# Fitting an antibody to a helix-turn-helix protein

Let's begin with a histidine. The only one in our target, a DNA-binding helix-turn-helix protein from Mitsuokella, it sat in a short loop between two helices, surrounded by charged and polar neighbours. Our binder was an antibody Fv. Every structure and every verdict on binding here came from prediction, and none was measured.

The target: MSVILEQLIQRRKELHISQKEVARRMKTGQTTIARIETGARSPKLETVERFAQALGCDIVLKRND

The starting antibody: VH: EVQLVESGGGLVQPGGSLRLSCAASGFTISTYGIHWVRQAPGKGLEWVAAIIISEDTTYYADSVKGRFTISADTSKNTAYLQMNSLRAEDTAVYYCSRTDKHFTLDVWGQGTLVTVSS VL: DIQMTQSPSSLSASVGDRVTITCRASQDIRKDVAWYQQKPGKAPKLLIYSADTLESGVPSRFSGSRSGTDFTLTISSLQPEDFATYYCQQDTDFPFTFGQGTKVEIK

A model of the two together, with the target as the first chain:
């Protein structure tokens, strides 16, 4: 499981957003969200960005120190 | 000092209506999920409904869809469950609870009894 | 909907016994399981969240674990106040669903 996916799962929970509601916002099925969250497959970057947008979040680059 | 207190339970005839209240203290309901969970006499726990105020969303178990409406009044820090078209199988103790930042039901009220009987 | 199958439905035990209760999810739900204790006439009380994390104020004799879709609540040394009914619950998605419960009784 990638770090960004773990962060998305945690953020979804902090916002009290169900998998069904993420799926509704992404116009996909709840099963698709469940499979992304379990790590059954790696999603495309576009899908990760859509997940973040469903949570009202942006994905940003942070420079290394 | 974080508390949820249910009220409004009672005896009602089949087909009747009842409104339950869930008054919160020690936290602001607008930043949590508020849920109703019921327990029929001698039975297990059944999730009924949720309201997520910050997301403007509500959710219902299939057994109550179209009959029950969950709502909240943030100025009173109180959630409500309007129960219409009540049936005998709705007889239960109704608990309100909240989901925390882990999406877990961490605080529960003591429950209010609803009895649907002729 | 995600089903949670809890076993056993009841058990008898003595003070000091090690008690294990199991719960199986009908699909992979990661670690999205909570465990509750309920005494007669009282509301459920959260014991464990995220499968294995102890809620604040809960005695350390309680623990949770996960193996795939199998989840276990363990009481390492049963105390008199632990005689109660225990429920697992998945919190991945709505509807939230509970196991059928396990009544722990004094032998």
């Amino acid at each position: 499981m990638s770090v960004i996916l773990e962060q998305l799962i945690q953020r979804r929970k902090e916002l009290h957003i169900s998998q069904k509601e993420v799926a509704r916002r992404m116009k996909t099925g709840q099963t698709t969200i469940a499979r992304i969250e379990t790590g059954a497959r790696s999603p495309k970057l576009e899908t990760v960005e859509r997940f973040a947008q469903a949570l009202g979040c942006d994905i940003v680059l942070k420079r290394n120190d | 000092e974080v508390q949820l207190v249910e009220s409004g339970g009672g005896l009602v005839q089949p087909g009747g209506s009842l409104r339950l209240s869930c008054a919160a203290s020690g936290f602001t309901i607008s930043t949590y999920g508020i849920h109703w969970v019921r327990q029929a006499p001698g039975k297990g726990l059944e999730w009924v409904a949720a309201i997520i105020i910050s997301e403007d969303t509500t959710y219902y178990a299939d057994s109550v869809k179209g009959r029950f409406t969950i709502s909240a009044d943030t100025s009173k820090n109180t959630a409500y469950l309007q129960m219409n078209s009540l049936r005998a199988e709705d007889t239960a103790v109704y608990y309100c609870s909240r989901t925390d930042k882990h999406f877990t039901l961490d605080v529960w009220g003591q429950g209010t009894l609803v009895t649907v009987s002729s | 909907d995600i089903q949670m199958t809890q076993s056993p439905s009841s058990l008898s035990a003595s003070v000091g016994d090690r008690v294990t209760i199991t719960c199986r999810a009908s699909q992979d739900i990661r670690k999205d399981v909570a465990w509750y204790q309920q005494k007669p006439g009282k509301a459920p009380k959260l014991l464990i969240y995220s499968a294995d994390t102890l809620e604040s104020g809960v005695p350390s004799r309680f623990s949770g674990s996960r193996s795939g879709t199998d989840f276990t609540l363990t009481i390492s040394s049963l105390q008199p106040e632990d005689f109660a009914t225990y429920y697992c619950q998945q919190d991945t998605d709505f509807p939230f669903t509970f196991g059928q419960g396990t009544k722990v009784e004094i032998k």

I'll mark antibody residues HC or LC, for heavy or light chain, numbered sequentially along each. Unmarked residues belong to the target, and the template is the best design so far.

At the start, that histidine, H16, touched all three heavy-chain CDR loops, through HC T31, HC I52, HC T99 and HC F103. Around it, HC E55, LC R30 and LC D32 formed salt bridges with R25, E6 and K13, respectively.

## 1. HC T99S and LC T92N

First, two threonines changed. HC T99, in CDR-H3, had hydrogen-bonded to H16, and LC T92, in CDR-L3, had rested against Q19. The variant scored far below the template. It had no reliable pose, and this pair alone could not tell us which mutation mattered.

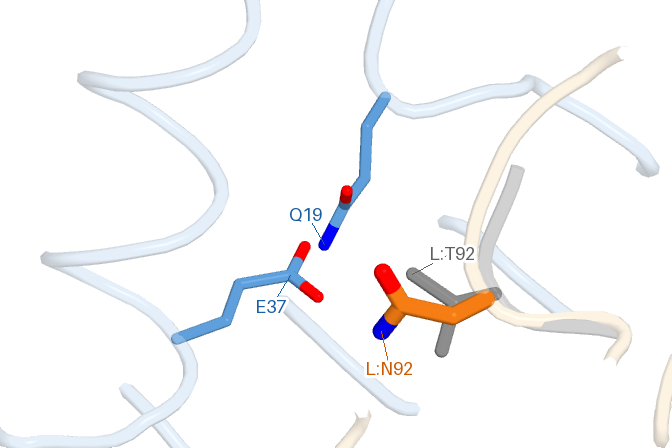
LC T92N near Q19 and E37, overlaid on the earlier pose, with the old side chain gray, the new one orange and target residues blue. Each close-up shows one of several predicted models, with close polar atoms joined by dashes; the text counts only contacts that most of the models share.

## 2. HC E55L and HC T99A

HC E55, in CDR-H2, had touched I17 and paired with R25, while HC T99 had bonded to H16. Predicted affinity fell, and the antibody could not be placed with confidence. Leucine has no charge and alanine no hydroxyl, so either lost polar interaction might have contributed.

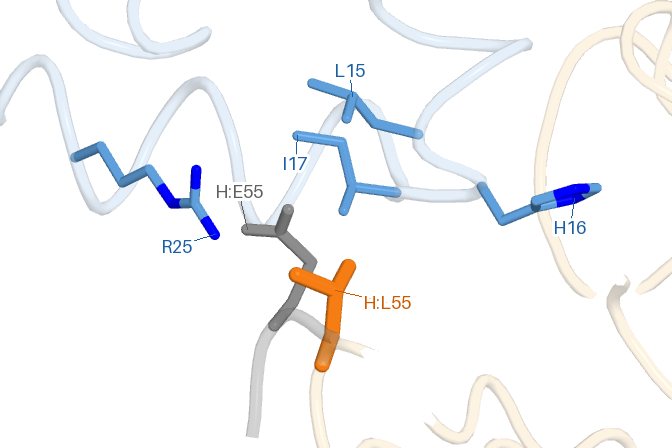
HC E55L beside L15, H16, I17 and R25.

## 3. LC T92N

What about changing only the threonine that lay against Q19? Predicted affinity fell sharply, with no dependable pose to inspect. Asparagine trades a branched side chain for an amide, which apparently fitted poorly in the antibody as it then stood.

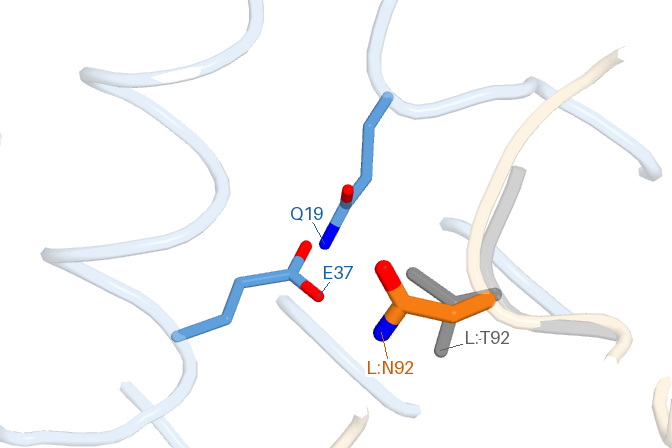
LC T92N laid onto the earlier pose, near Q19 and E37.

## 4. LC D93L

Next door, LC D93 had nestled against Q19 and K20 and hydrogen-bonded to their backbone. The leucine variant was inferior by the score. Its pose was uncertain, but aspartate suits the exposed backbone amides at the start of a helix, and leucine probably left them without a partner.

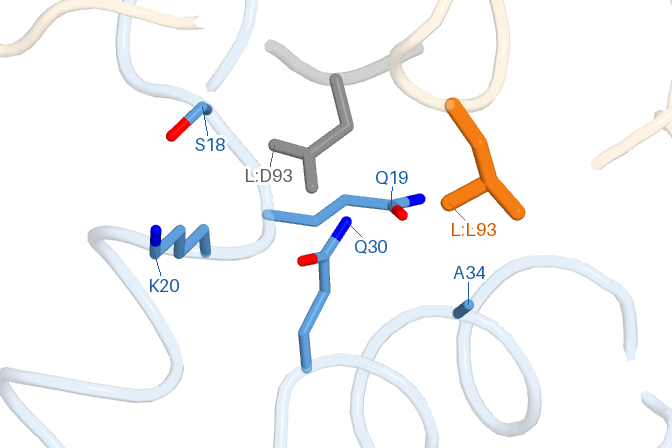
LC D93L with S18, Q19, K20, Q30 and A34.

## 5. HC T99S

Here the threonine bonded to H16 became serine, with nothing else altered. The variant scored below the template and gave no trustworthy pose. Since serine keeps the hydroxyl, threonine's methyl group may have helped to orient it or to fill space beside the ring.

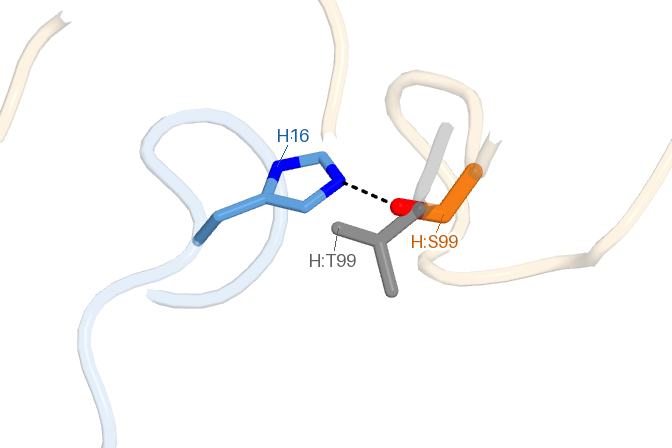
HC T99S next to H16.

## 6. HC I52V and LC T92N

HC I52, in CDR-H2, had leaned on H16, and LC T92 on Q19. Predicted affinity rose, and this variant became the template.

HC V52 still touched H16, while the backbone of LC N92 bonded to R12. HC Y59 gained a hydrogen bond to the S18 backbone, HC E55 reached L15, and HC T57 reached E21. Meanwhile, HC T31 lost its bond to H16, and LC R30 left E37 and T38.

Notice that the same asparagine had been costly alone. Perhaps the smaller valine let the antibody settle in a way that accommodated it, although valine was never tried by itself.

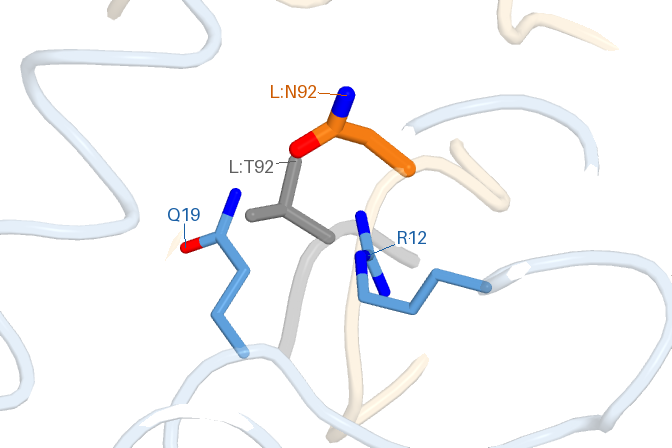
LC T92N with R12 and Q19.

## 7. HC G33Q and HC F103W

HC G33, in CDR-H1, had only grazed H16, whereas HC F103, in CDR-H3, had pressed against K13 and H16. This variant was far inferior by the score. The antibody adopted a different pose, with HC W103 on A34 and R35 and HC Q33 lacking a consistent partner. The added bulk may have crowded the space around the histidine.

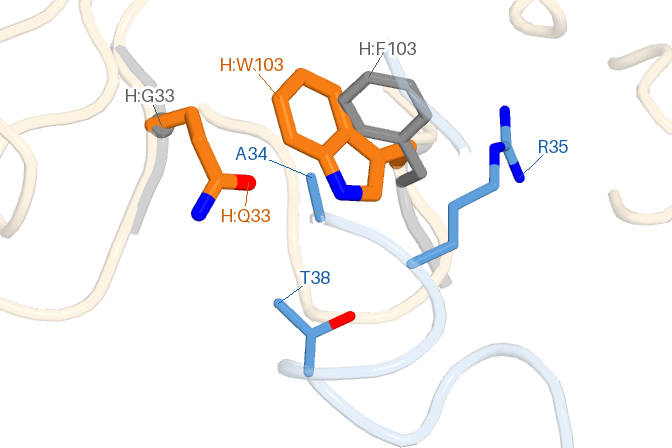
HC F103W and HC G33Q with A34, R35 and T38, the old binder overlaid on the new pose.

## 8. HC E55I and LC D91E

Both original residues had formed salt bridges: LC D91, in CDR-L3, with K13, and HC E55 with R25, besides touching L15 and I17. The variant scored above the template, and both mutations were carried forward.

HC I55 lay against I17, and LC E91 merely brushed K13. HC Y59 gained a bond to the H16 backbone and LC F94 reached H16, while HC T57 left E21 and HC D100 lost its backbone bond to H16. So those salt bridges were dispensable here. A hydrophobic partner for I17 may have helped, but neither mutation was isolated.

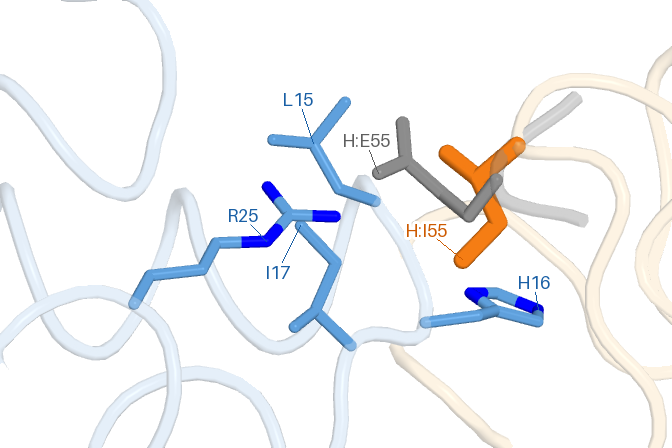
HC E55I among L15, H16, I17 and R25.

## 9. HC V52T and HC F103R

Back at the histidine, HC V52 and HC F103 had both flanked H16, the latter also covering K13. Predicted affinity fell steeply. HC T52 scarcely reached H16, and HC R103 held no stable contact. LC D32 stopped packing against K13, though LC R30 gained a bond to the E37 backbone. Lost nonpolar cover and a positive charge near K13 were both plausible causes.

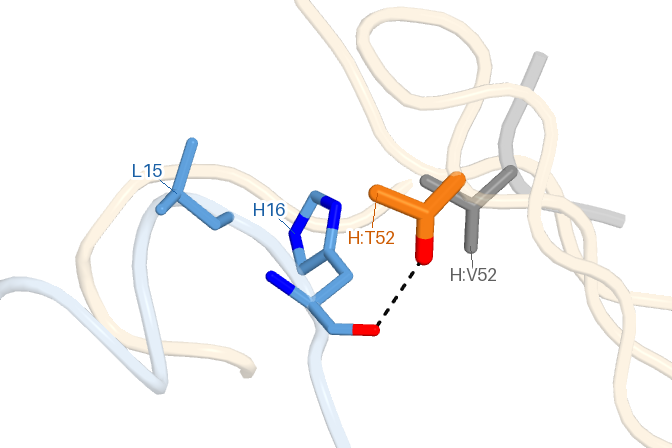
HC V52T beside L15 and H16.

## 10. HC Y59F and LC D28P

HC Y59, in CDR-H2, had touched S18 and bonded to the backbone of H16 and S18. LC D28, in CDR-L1, had met T38. The pair scored far below the template, and no convincing pose emerged. Removing tyrosine's hydroxyl probably cost those bonds, though proline might also have distorted its own loop.

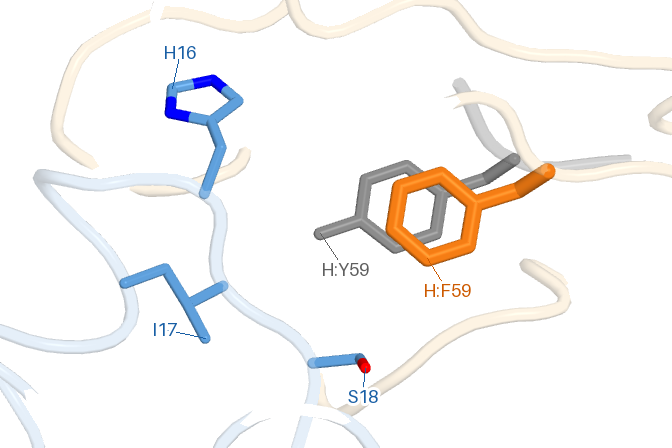
HC Y59F with H16, I17 and S18.

## 11. LC D28Y

This time the aspartate against T38 became tyrosine. The variant was superior by the score and took over as the template. LC Y28 still touched T38, while LC F94 lost contact with H16. A broad ring may have covered T38 better than a small carboxylate, but no new contact explained the gain.

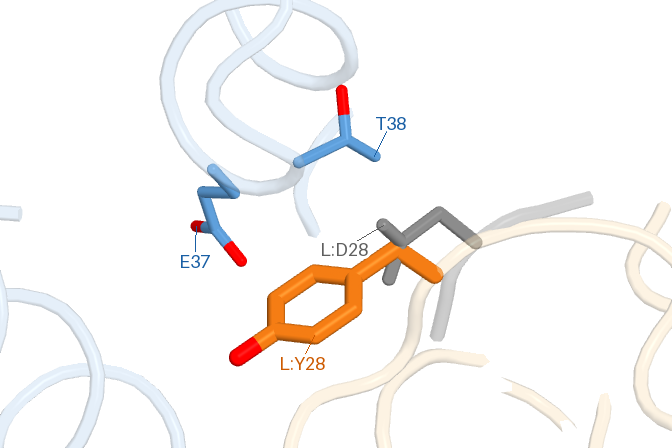
LC D28Y near E37 and T38.

## 12. HC F103L and LC D32G

Now consider two partners of K13. HC F103 had lain across it and H16, and LC D32, in CDR-L1, had supplied packing and a salt bridge. Predicted affinity fell.

HC L103 kept both contacts, but LC G32 hardly met K13. LC F94 regained H16, and LC R30 no longer sat near the like charge of K13. The missing salt bridge was a likely cost, although leucine's smaller surface could have shared the blame.

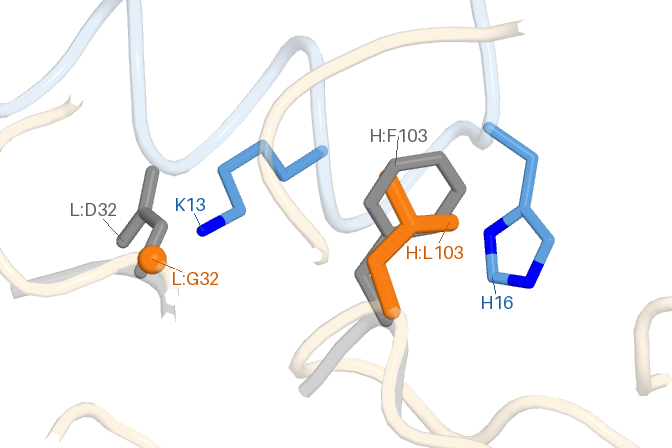
HC F103L and LC D32G with K13 and H16.

## 13. LC E91D and LC N92P

In this template, LC E91 and LC N92 had bonded through their backbones to K13 and R12, respectively. The variant scored far below it.

The pose shifted, leaving LC D91 without a steady partner and LC P92 against Q19, bonded backbone to backbone. HC Y59 exchanged H16 and S18 for E21, while HC T31 bonded to H16 and HC F103 reached I17. Proline's rigidity may have reshaped CDR-L3, but the shorter acid could also have mattered.

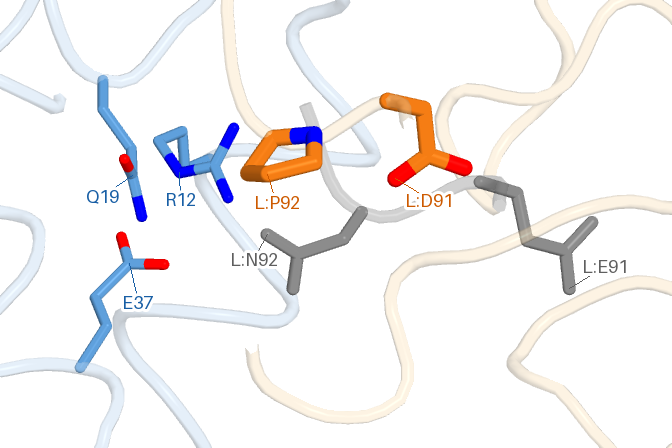
LC N92P and LC E91D with R12, Q19 and E37.

## 14. LC D32G and LC F94L

LC D32 had paired with K13, and LC F94, in CDR-L3, had rested on S18. Predicted affinity fell a long way. LC L94 kept S18, but LC G32 made little contact with K13. LC E91 lost its bond to K13, and HC T99 lost its packing and backbone bond to H16. Both variants carrying this glycine had now scored below the template, suggesting, without proving, that K13 needed the aspartate.

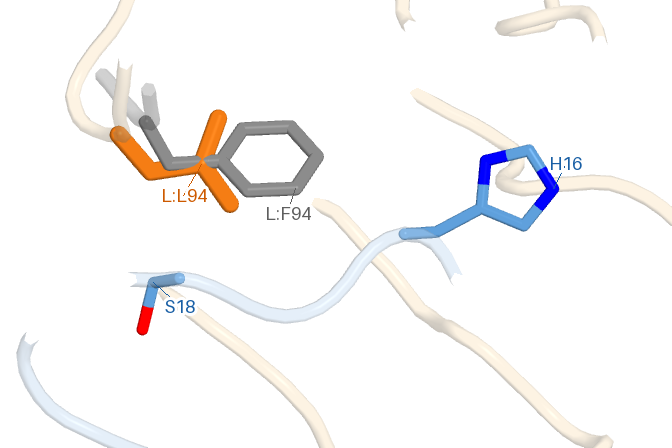
LC F94L beside H16 and S18.

## 15. HC V52T and LC E91D

HC V52 had touched H16, and the LC E91 backbone had bonded to K13. By the score, this variant was far inferior.

HC T52 touched H16 and bonded to its backbone, LC D91 formed a salt bridge with K13, and LC F94 reached I17. However, HC Y59 and the HC T99 backbone each lost a bond to H16. Threonine may have disturbed a position better left nonpolar, though it was never tested alone.

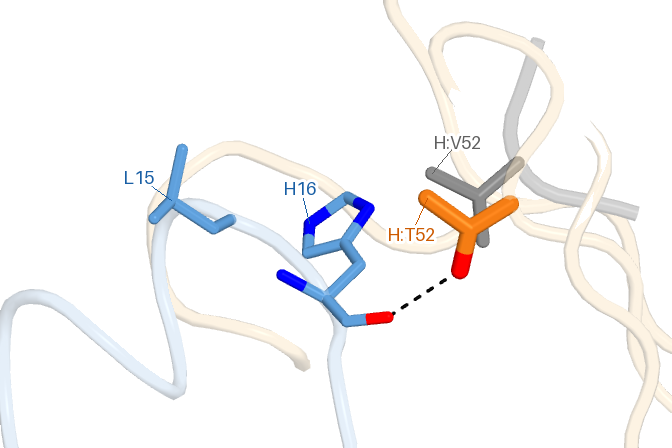
HC V52T with L15 and H16.

## 16. HC D100Y

HC D100, in CDR-H3, had only skimmed H16. The tyrosine variant scored below the template. Its backbone bonded to H16, LC E91 formed a salt bridge with K13, and LC F94 touched H16, but HC T99 lost its backbone bond to the histidine. That loss may have outweighed the gains, though the contacts did not settle the matter.

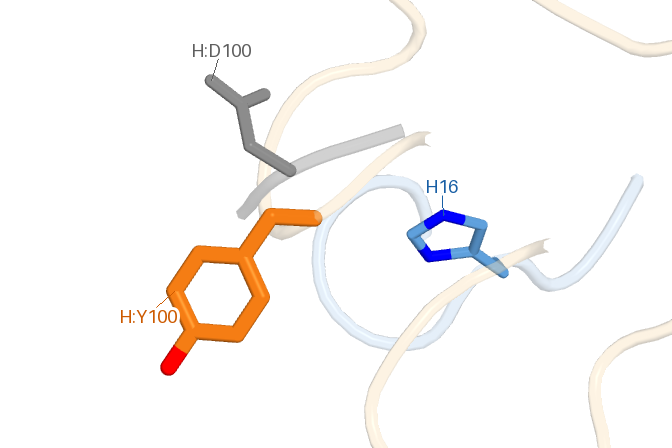
HC D100Y next to H16.

## What the target asked of a binder

The best design was variant 11, which scored far above the start and had a confidently predicted interface. It carried HC I52V, HC E55I, LC D28Y, LC D91E and LC T92N.

Its sequence: VH: EVQLVESGGGLVQPGGSLRLSCAASGFTISTYGIHWVRQAPGKGLEWVAAIVISIDTTYYADSVKGRFTISADTSKNTAYLQMNSLRAEDTAVYYCSRTDKHFTLDVWGQGTLVTVSS VL: DIQMTQSPSSLSASVGDRVTITCRASQYIRKDVAWYQQKPGKAPKLLIYSADTLESGVPSRFSGSRSGTDFTLTISSLQPEDFATYYCQQENDFPFTFGQGTKVEIK

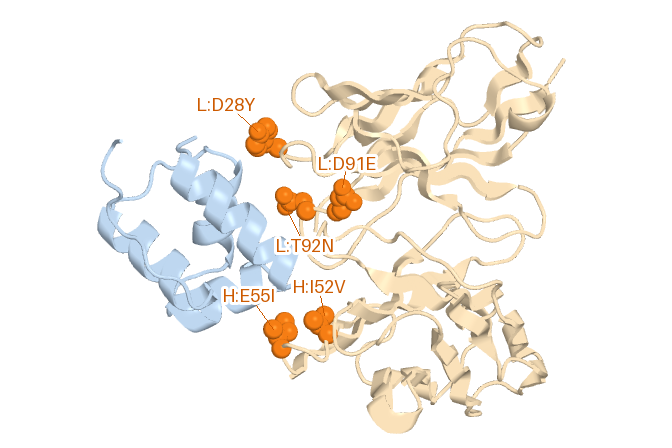
The final complex, with the target pale blue, the binder pale orange and side chains that differ from the start as orange spheres.

So what should you take away? The predictions favored enclosing H16 with a small nonpolar valine at HC 52, threonine at HC 99 and phenylalanine at HC 103. Along the same target loop, they favored tyrosine at HC 59 to bond the backbone, isoleucine at HC 55 against I17, and phenylalanine at LC 94 against S18.

On the helices, the preferred design offered aspartates at LC 32 for K13 and at LC 93 for R12 and the Q19 backbone, arginine at LC 30 for E6, and tyrosine at LC 28 for T38. LC E91 and LC N92 contributed through their backbones.

The predictions argued against stripping the polar anchors or trimming HC T99. On the weaker evidence of paired mutations, they also discouraged extra bulk or positive charge beside H16, threonine at HC 52, and prolines in the light-chain loops. Above all, judge each mutation in context: LC T92N sharply lowered predicted affinity alone, yet belonged to the design that scored highest.